Antibody Fv design against the addiction module toxin RelE

The target is the addiction module toxin RelE from the Parcubacteria group.

Target sequence: MTLWHIEFSEEAENDVESLDKAIRKRVFNTLERLETHFDDMVPMPLGGLWKGFFKLRVGDWRIIHKVRTIENVLMIHYIDRGDKIYKRKK

Starting Fv, with heavy (HC) and light (LC) chains each numbered sequentially: VH: QVKLVESGGGVVQPGRSLRLSCEASGFGQPPPNNHWVRQAPGKGLEWVAVIKADGNKKYYADSVKGRFTISRDNSKNTVFMQMDSLRAEDTAVYYCHRYTKVPGKLLDYWGQGTLVTVSS VL: DIQMTQSPSTLSASVGDRVTITCRASQSILGALAWYQQKAGKAPKLLIYKTSILYSGVPSRFSGSGSETDFTLTISSLQPDDVATYYCQQEILRYYTFGQGTKVEIK

A model of the two together, with the target as the first chain:
């Protein structure tokens, strides 16, 4: 049985702490769906400098994550507004 | 074998300071995150502070922010908490807590606690 | 902040009884839920982490379950050694939040 679990980078922890409560709740609900239904979701891979990363959308916000298949970990790297997130360091 | 030993507790008047120490032994690896958790007499557990593994990031509960400072001396494998402007509500047993995730297991460590009593 | 609401506050049961303690988070914690046992005068001991994973050395009569915001610790057959106070704890991010505790007693 494959069980995925969410882990946060230090940058993603900072990003979560900066969200207002309503947005934080929506982000966590989306991450729970990702964790629970990962095998059923359509991936949104990124290219270019972000090759190997994936995104999720939550309204105007984006969640950048990477899959660590051996550990069954979904590593959350960044959570930011869509117009800002691709300016972050990889 | 990791062992955590807290020290530095005592009885002080309000407005005074204390410095707590958490000494770890048996470590041969980089230090993990180190937490302080307190428990007032007859009450539940309350998280107080953390110093992250990299030593640069520190976070505090709102109830102690600005009064307590967590720090670390890696040469002595010791975490400190400087407690300034102590109040009666800071009276508690203070525990040092660490856990380490390694592939295939989690290792959870608590010290025995040190009592801080703030009373006039 | 994420609040953890634990119930009941006190529970009295007989040896051999099935005991259930509940914990509710104010928002999803992605299964980052631990259960601790604390006996009088002692530091807490980890029983279960990540909702349902039994910590090393913990008797198999302890089990955890739950999803999203609602979590349960179960003792399948209460033993005298289980007299203690039990705390749920979230650790999804860099800080902990504890429930207020459940004191378990033998009738």

All structures and effects on binding described here are computed predictions, not measurements.

1. Predicted binding after HC K52R + LC R94G is worse than that of the starting design. HC Lys52 and LC Arg94 originally form salt bridges with target Glu13, and the arginine also hydrogen-bonds to target Asn14. The variant cannot be placed reliably. Losing a positive charge beside this acidic helix is a plausible cause, though either swap could contribute.

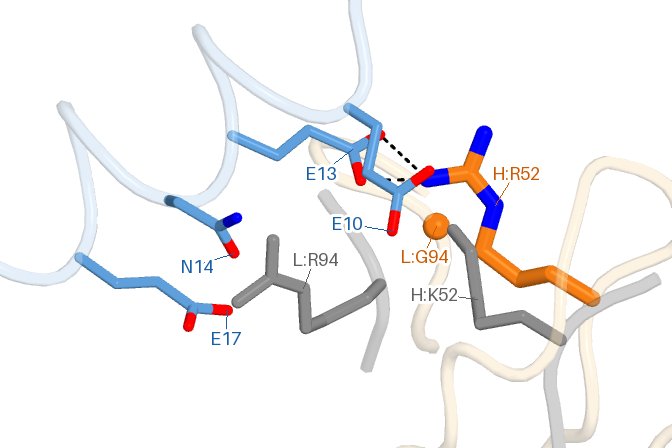
LC R94G + HC K52R near target Glu10, Glu13, Asn14 and Glu17, with old side chains gray, new ones orange and target residues blue. Throughout, dashed lines are the polar contacts of just the one model drawn; only those that persist from model to model count as bonds in the text.

2. HC D54V + LC L93Q is predicted to impair binding severely. HC Asp54 sits near the like charge of target Glu10, while LC Leu93 in CDR-L3 rests against target Phe8 and Val16. The new binding geometry is uncertain, but putting a polar glutamine on that hydrophobic patch may cost more than relieving the repulsion gains.

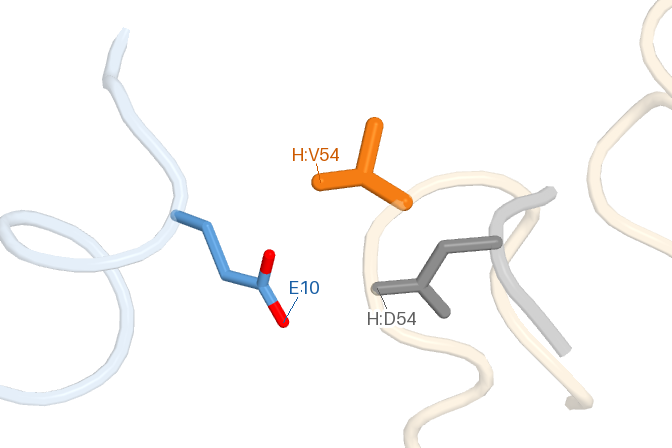
HC D54V beside target Glu10, with the variant laid onto the earlier design's pose.

3. This round examines LC A32Q + E91D, which enhances predicted binding and becomes the working design. LC Ala32 has no stable contact, whereas the longer glutamine hydrogen-bonds to the backbone of target Ile6, in a strand. HC Pro103 also settles against target His5. LC position 91 makes no lasting contact with either side chain, so the new hydrogen bond is the more visible explanation, though the swaps are not tested separately.

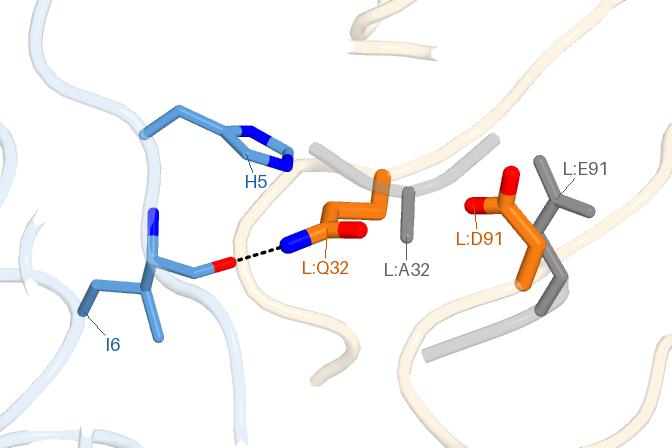
LC A32Q + E91D with target His5 and Ile6.

4. HC K101W + LC L30S + LC I92F versus the working design: weaker predicted binding. LC Leu30 in CDR-L1 nestles among target Ile6, Phe8, Leu31 and Glu32; serine meets only target Phe28 in a shifted pose. LC position 92 keeps target Phe28 but trades Phe8 for Arg24, HC Trp101 merely grazes target Leu3, and the LC Gln32 hydrogen bond disappears. Removing the leucine may deprive the interface of a hydrophobic anchor.

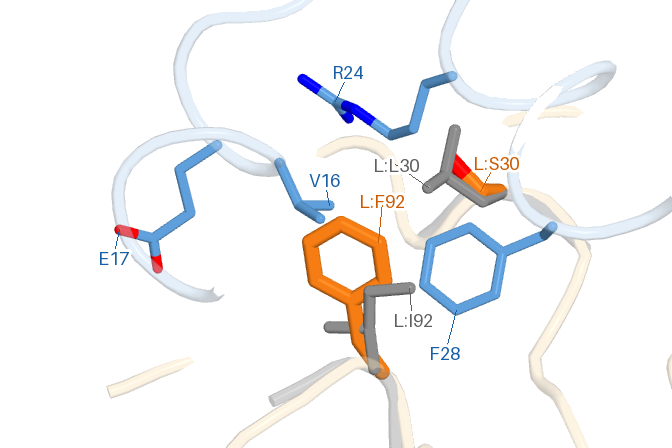
LC L30S + I92F near target Val16, Glu17, Arg24 and Phe28, with the old binder laid onto the new pose.

5. The predicted affinity of the HC V102L + LC K50T + LC R94N variant sinks far below that of the working design. LC Lys50 bridges to target Glu35, and LC Arg94 to target Glu13 and Glu17. Their short, neutral replacements lose these salt bridges, along with the hydrogen bond to target Asn14. HC position 102 has little contact to lose, so weaker charge pairing is the likely explanation.

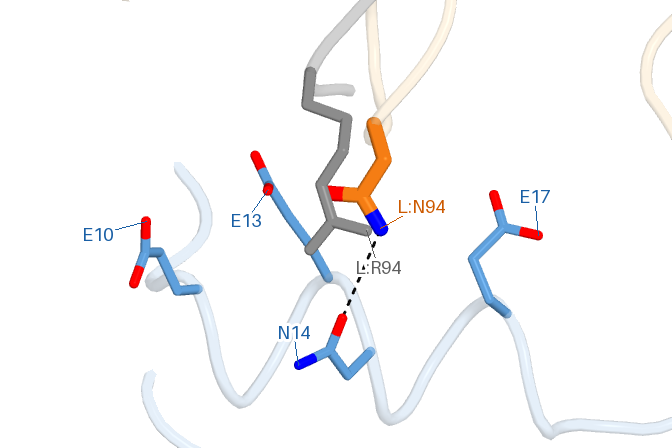
LC R94N with target Glu10, Glu13, Asn14 and Glu17.

6. Modelled binding after LC L30S + L93F is worse than that of the working design. The Fv sits differently, with LC Ser30 against target Arg24 and Phe28, away from the leucine's site around target Ile6 and Leu31. LC Phe93 keeps target Phe8 and Glu13 and adds Val16 and Glu17, but that broader contact does not rescue the pair.

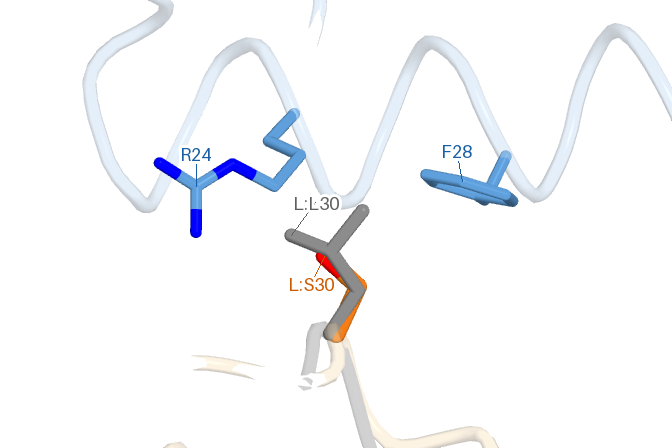
LC L30S near target Arg24 and Phe28, with the old binder laid onto the new pose.

7. HC T100K + HC K101W + LC I92F is predicted to improve binding, and all three swaps carry forward. Where HC Lys101 only brushes target His5, tryptophan packs against it and forms a hydrogen bond. LC Phe92 keeps the isoleucine's aromatic partners, target Phe8 and Phe28, and HC Lys100 has no stable contact. LC Ile53 now reaches target Leu3, although LC Gln32 loses its hydrogen bond. Two of these swaps also appear in round 4, which points toward LC L30S as the liability there, unless HC T100K makes the difference.

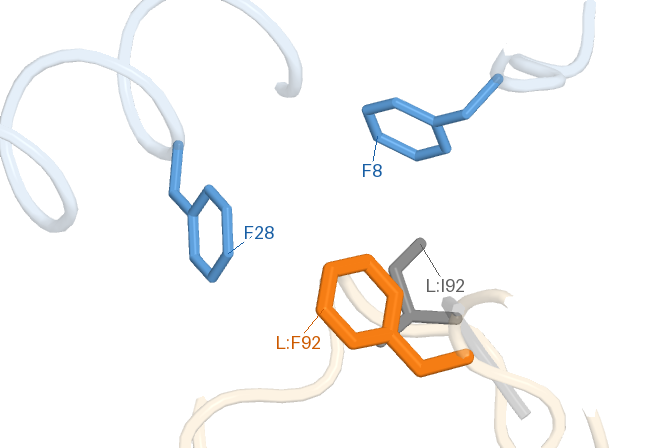
LC I92F with target Phe8 and Phe28.

8. Next comes HC L106W + LC Y55E, which enhances computed binding and joins the working design. HC Leu106 in CDR-H3 has no lasting contact, but the larger tryptophan reaches target His5. HC Trp101 shifts its hydrogen bond from target His5 to the backbone of target Glu71, while LC Lys50 now bonds to that histidine. LC position 55 stays off the interface. Fuller packing around the histidine may explain the gain, though an indirect effect of LC Glu55 remains possible.

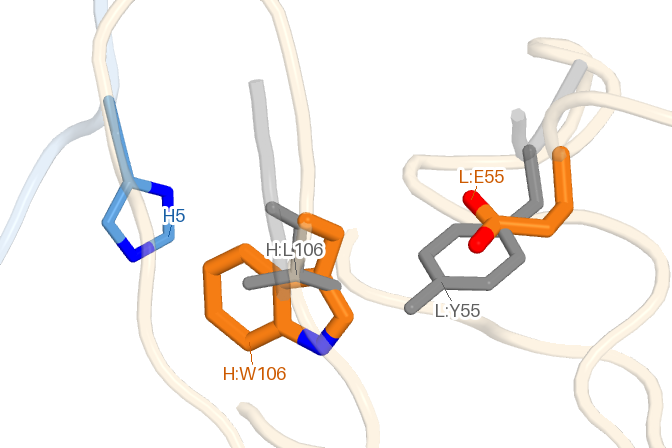
HC L106W + LC Y55E with target His5.

9. LC G31L + L93F versus the working design: much weaker predicted binding. LC Leu31 adds bulk where glycine has no steady partner, yet only skims target Glu32, Glu35 and Thr36. LC Phe93 extends to target Glu17, while LC Leu30 loses target Phe8 and LC Glu68 approaches the like charge of target Glu32. The larger side chains may disturb the light chain's fit.

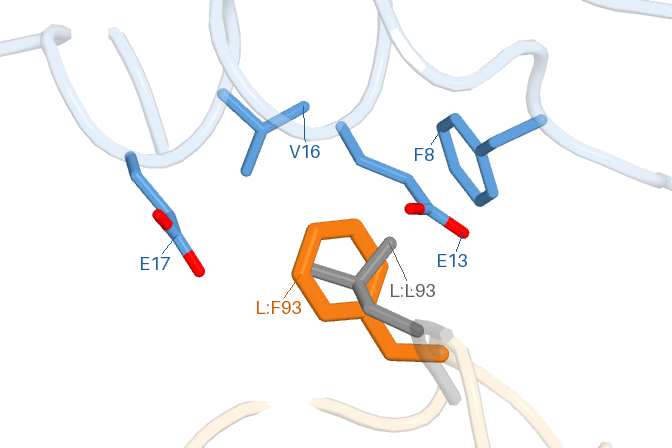
LC L93F with target Phe8, Glu13, Val16 and Glu17.

10. The computed affinity of LC L30S + L93F, retried on the current working design, falls far below that design's. LC Leu30 spans target Ile6, Phe8, Phe28, Leu31 and Glu32, of which serine retains only Glu32. LC Phe93 picks up target Phe28, and HC Lys52 and Tyr59 gain polar contacts with target Glu13. These additions apparently cannot replace the leucine's hydrophobic packing.

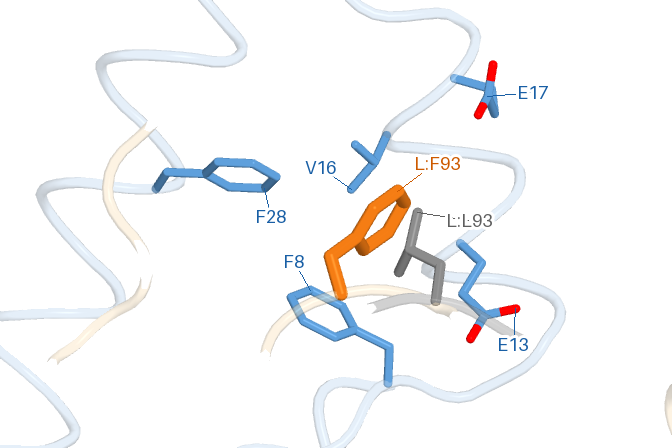
LC L93F with target Phe8, Glu13, Val16, Glu17 and Phe28.

11. Expected binding after HC N34M + HC V102S + LC L93F is far worse than that of the working design. HC position 34 has no stable contact before or after, and HC Ser102 loses only a glancing touch on target Glu71. LC Phe93 meets the same target residues as leucine: Phe8, Glu13 and Val16. The contacts do not explain so large a drop.

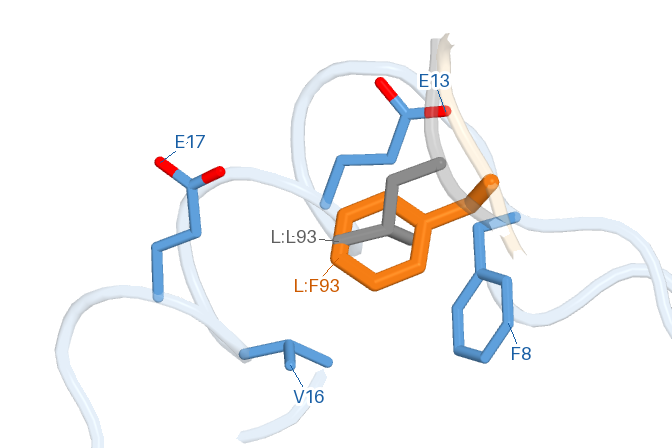
LC L93F beside target Phe8, Glu13, Val16 and Glu17.

12. HC K57R + W101F + P103G is expected to make little difference to binding, and the working design stays unchanged. HC Arg57 still lies against target Glu10 but lacks the lysine's salt bridge. HC Phe101 packs against target Leu3, Trp4, His5 and Asn72, giving up tryptophan's hydrogen bonds to the backbone of target Glu71 and Asn72. HC Gly103 replaces proline's packing with main-chain hydrogen bonds to target Ile70 and Glu71. Gains and losses may roughly cancel.

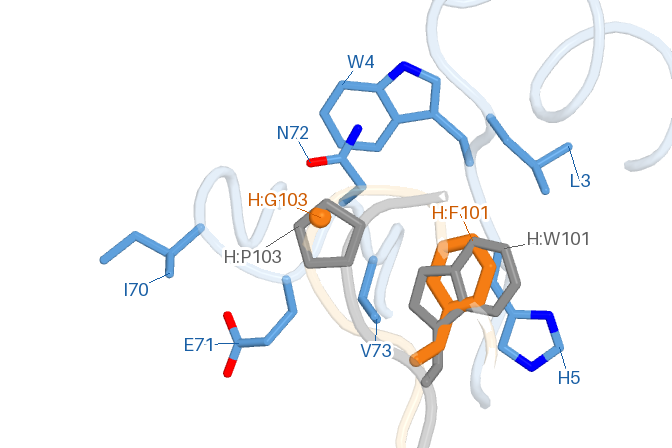
HC W101F + P103G with target Leu3 to His5 and Ile70 to Val73.

13. This round examines HC V102S + LC L93F, which greatly diminishes predicted binding. HC Ser102 again gives up a marginal contact, while LC Phe93 gains target Glu17 and loses Phe8. The drop in round 11 therefore does not require HC N34M. A rigid ring may fit LC position 93 less well than leucine, although the serine could also alter the CDR-H3 loop.

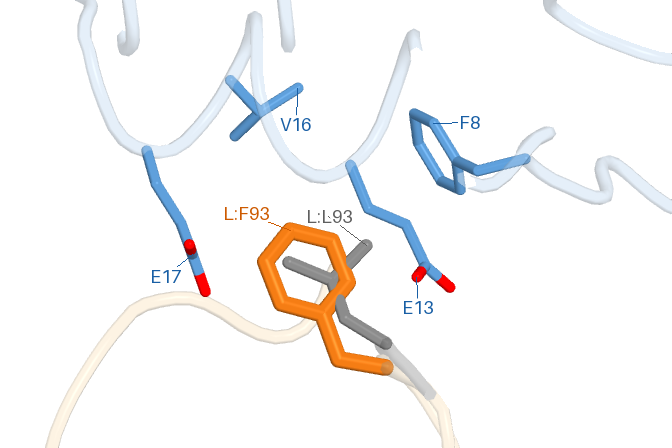
LC L93F near target Phe8, Glu13, Val16 and Glu17.

14. LC L30E + F92Y + R94G versus the working design: far weaker modelled binding. No reliable pose emerges, so only the old contacts offer clues. Glutamate brings a negative charge to the largely hydrophobic site of LC Leu30, beside target Glu32. Tyrosine adds a hydroxyl near target Phe8 and Phe28, and glycine cannot form salt bridges with target Glu13 and Glu17. Any of these could contribute.

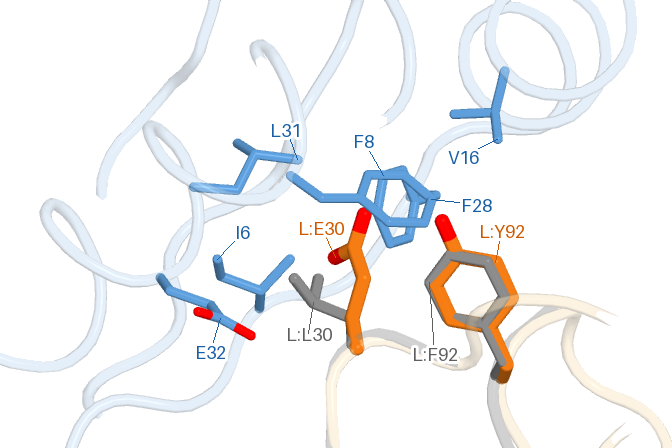
LC L30E + F92Y near target Ile6, Phe8, Phe28, Leu31 and Glu32, with the variant laid onto the earlier design's pose.

15. The affinity of HC Y59S + LC L93Y is predicted to drop far below that of the working design. HC Tyr59 has only a faint contact with target Glu13 to lose. LC Tyr93 keeps the leucine's partners and hydrogen-bonds to target Glu17, but LC Ser28 loses target Phe28 and LC Leu30 loses target Phe8. The aromatic side chain may be accommodated at the expense of CDR-L1 packing.

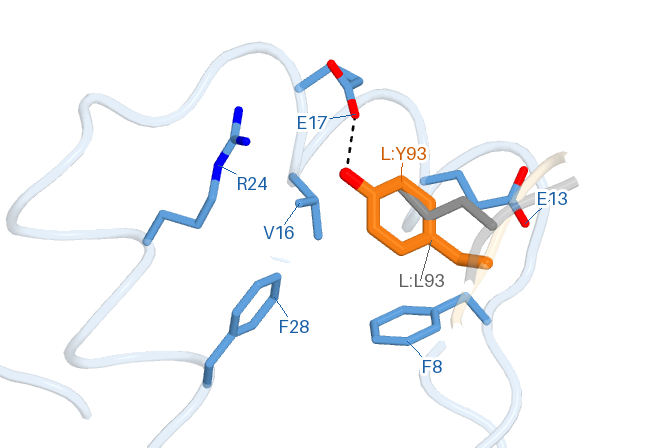
LC L93Y with target Phe8, Glu13, Val16, Glu17, Arg24 and Phe28.

16. Predicted binding after HC G104K + LC L30P + LC F92L is worse than that of the working design. LC Pro30 retains target Phe28 and Glu32 but misses Ile6, Phe8 and Leu31. LC Leu92 keeps the phenylalanine's partners, and HC position 104 only grazes target Leu3 either way. Proline's shorter reach or constrained backbone is a plausible cause.

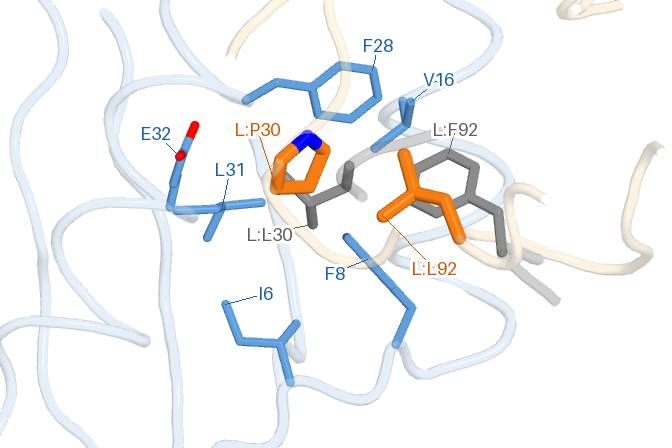
LC L30P + F92L with target Ile6, Phe8, Val16, Phe28, Leu31 and Glu32.

17. HC W101L + LC F92L is expected to impair binding. HC Leu101 still touches target His5 but loses target Leu3 and the hydrogen bonds to the backbone of target Glu71 and Asn72. LC Leu92 again keeps target Phe8 and Phe28, and LC Gln32 regains its bond to target Ile6. Both swaps replace an aromatic ring with a smaller surface, so either could account for the loss.

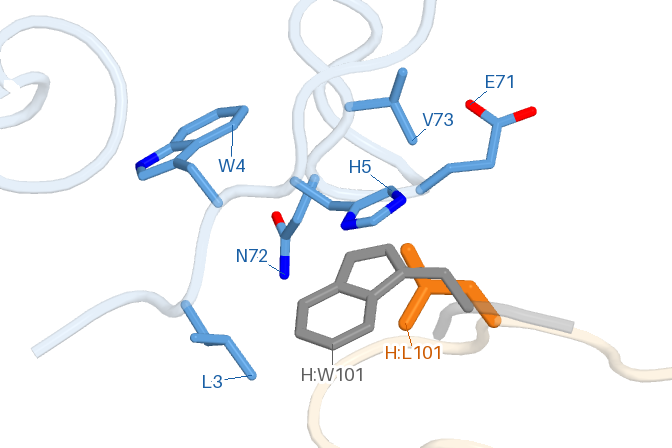
HC W101L with target Leu3 to His5 and Glu71 to Val73.

The best design overall is that of round 8, predicted to bind far better than the start, with a confidently modelled interface. It carries HC T100K + K101W + L106W and LC A32Q + Y55E + E91D + I92F.

Final sequence: VH: QVKLVESGGGVVQPGRSLRLSCEASGFGQPPPNNHWVRQAPGKGLEWVAVIKADGNKKYYADSVKGRFTISRDNSKNTVFMQMDSLRAEDTAVYYCHRYKWVPGKWLDYWGQGTLVTVSS VL: DIQMTQSPSTLSASVGDRVTITCRASQSILGQLAWYQQKAGKAPKLLIYKTSILESGVPSRFSGSGSETDFTLTISSLQPDDVATYYCQQDFLRYYTFGQGTKVEIK

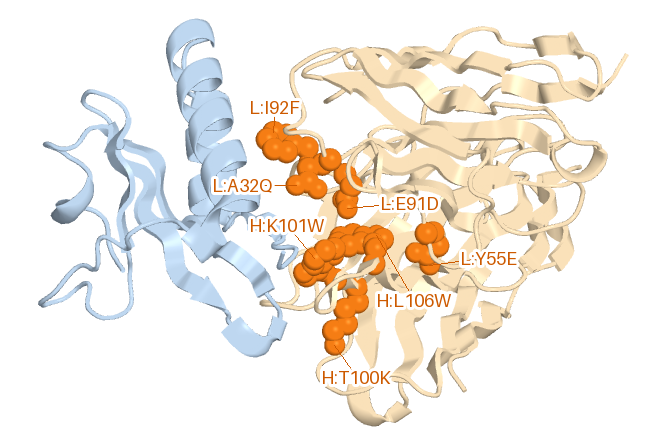
The whole final complex, with the target pale blue, the binder pale orange and side chains that differ from the start as orange spheres.

The predictions favor a hydrophobic core of LC Leu30, Phe92 and Leu93 over target Ile6, Phe8, Val16, Phe28 and Leu31. Beside it, they favor large aromatics at HC positions 101 and 106 against target His5, with CDR-H3 hydrogen-bonding to the target backbone around Glu71. Positive side chains suit the surrounding acids: LC Arg94 for target Glu13 and Glu17, LC Lys50 for target Glu35, and HC Lys57 for target Glu10.

They disfavor serine, glutamate or proline at LC position 30, aromatics or glutamine at LC position 93, and loss of charge at LC positions 50 and 94. Every round combines swaps, so these preferences are inferred from patterns across variants. Added contacts generally fail to improve predicted binding when they come with the loss of either core leucine.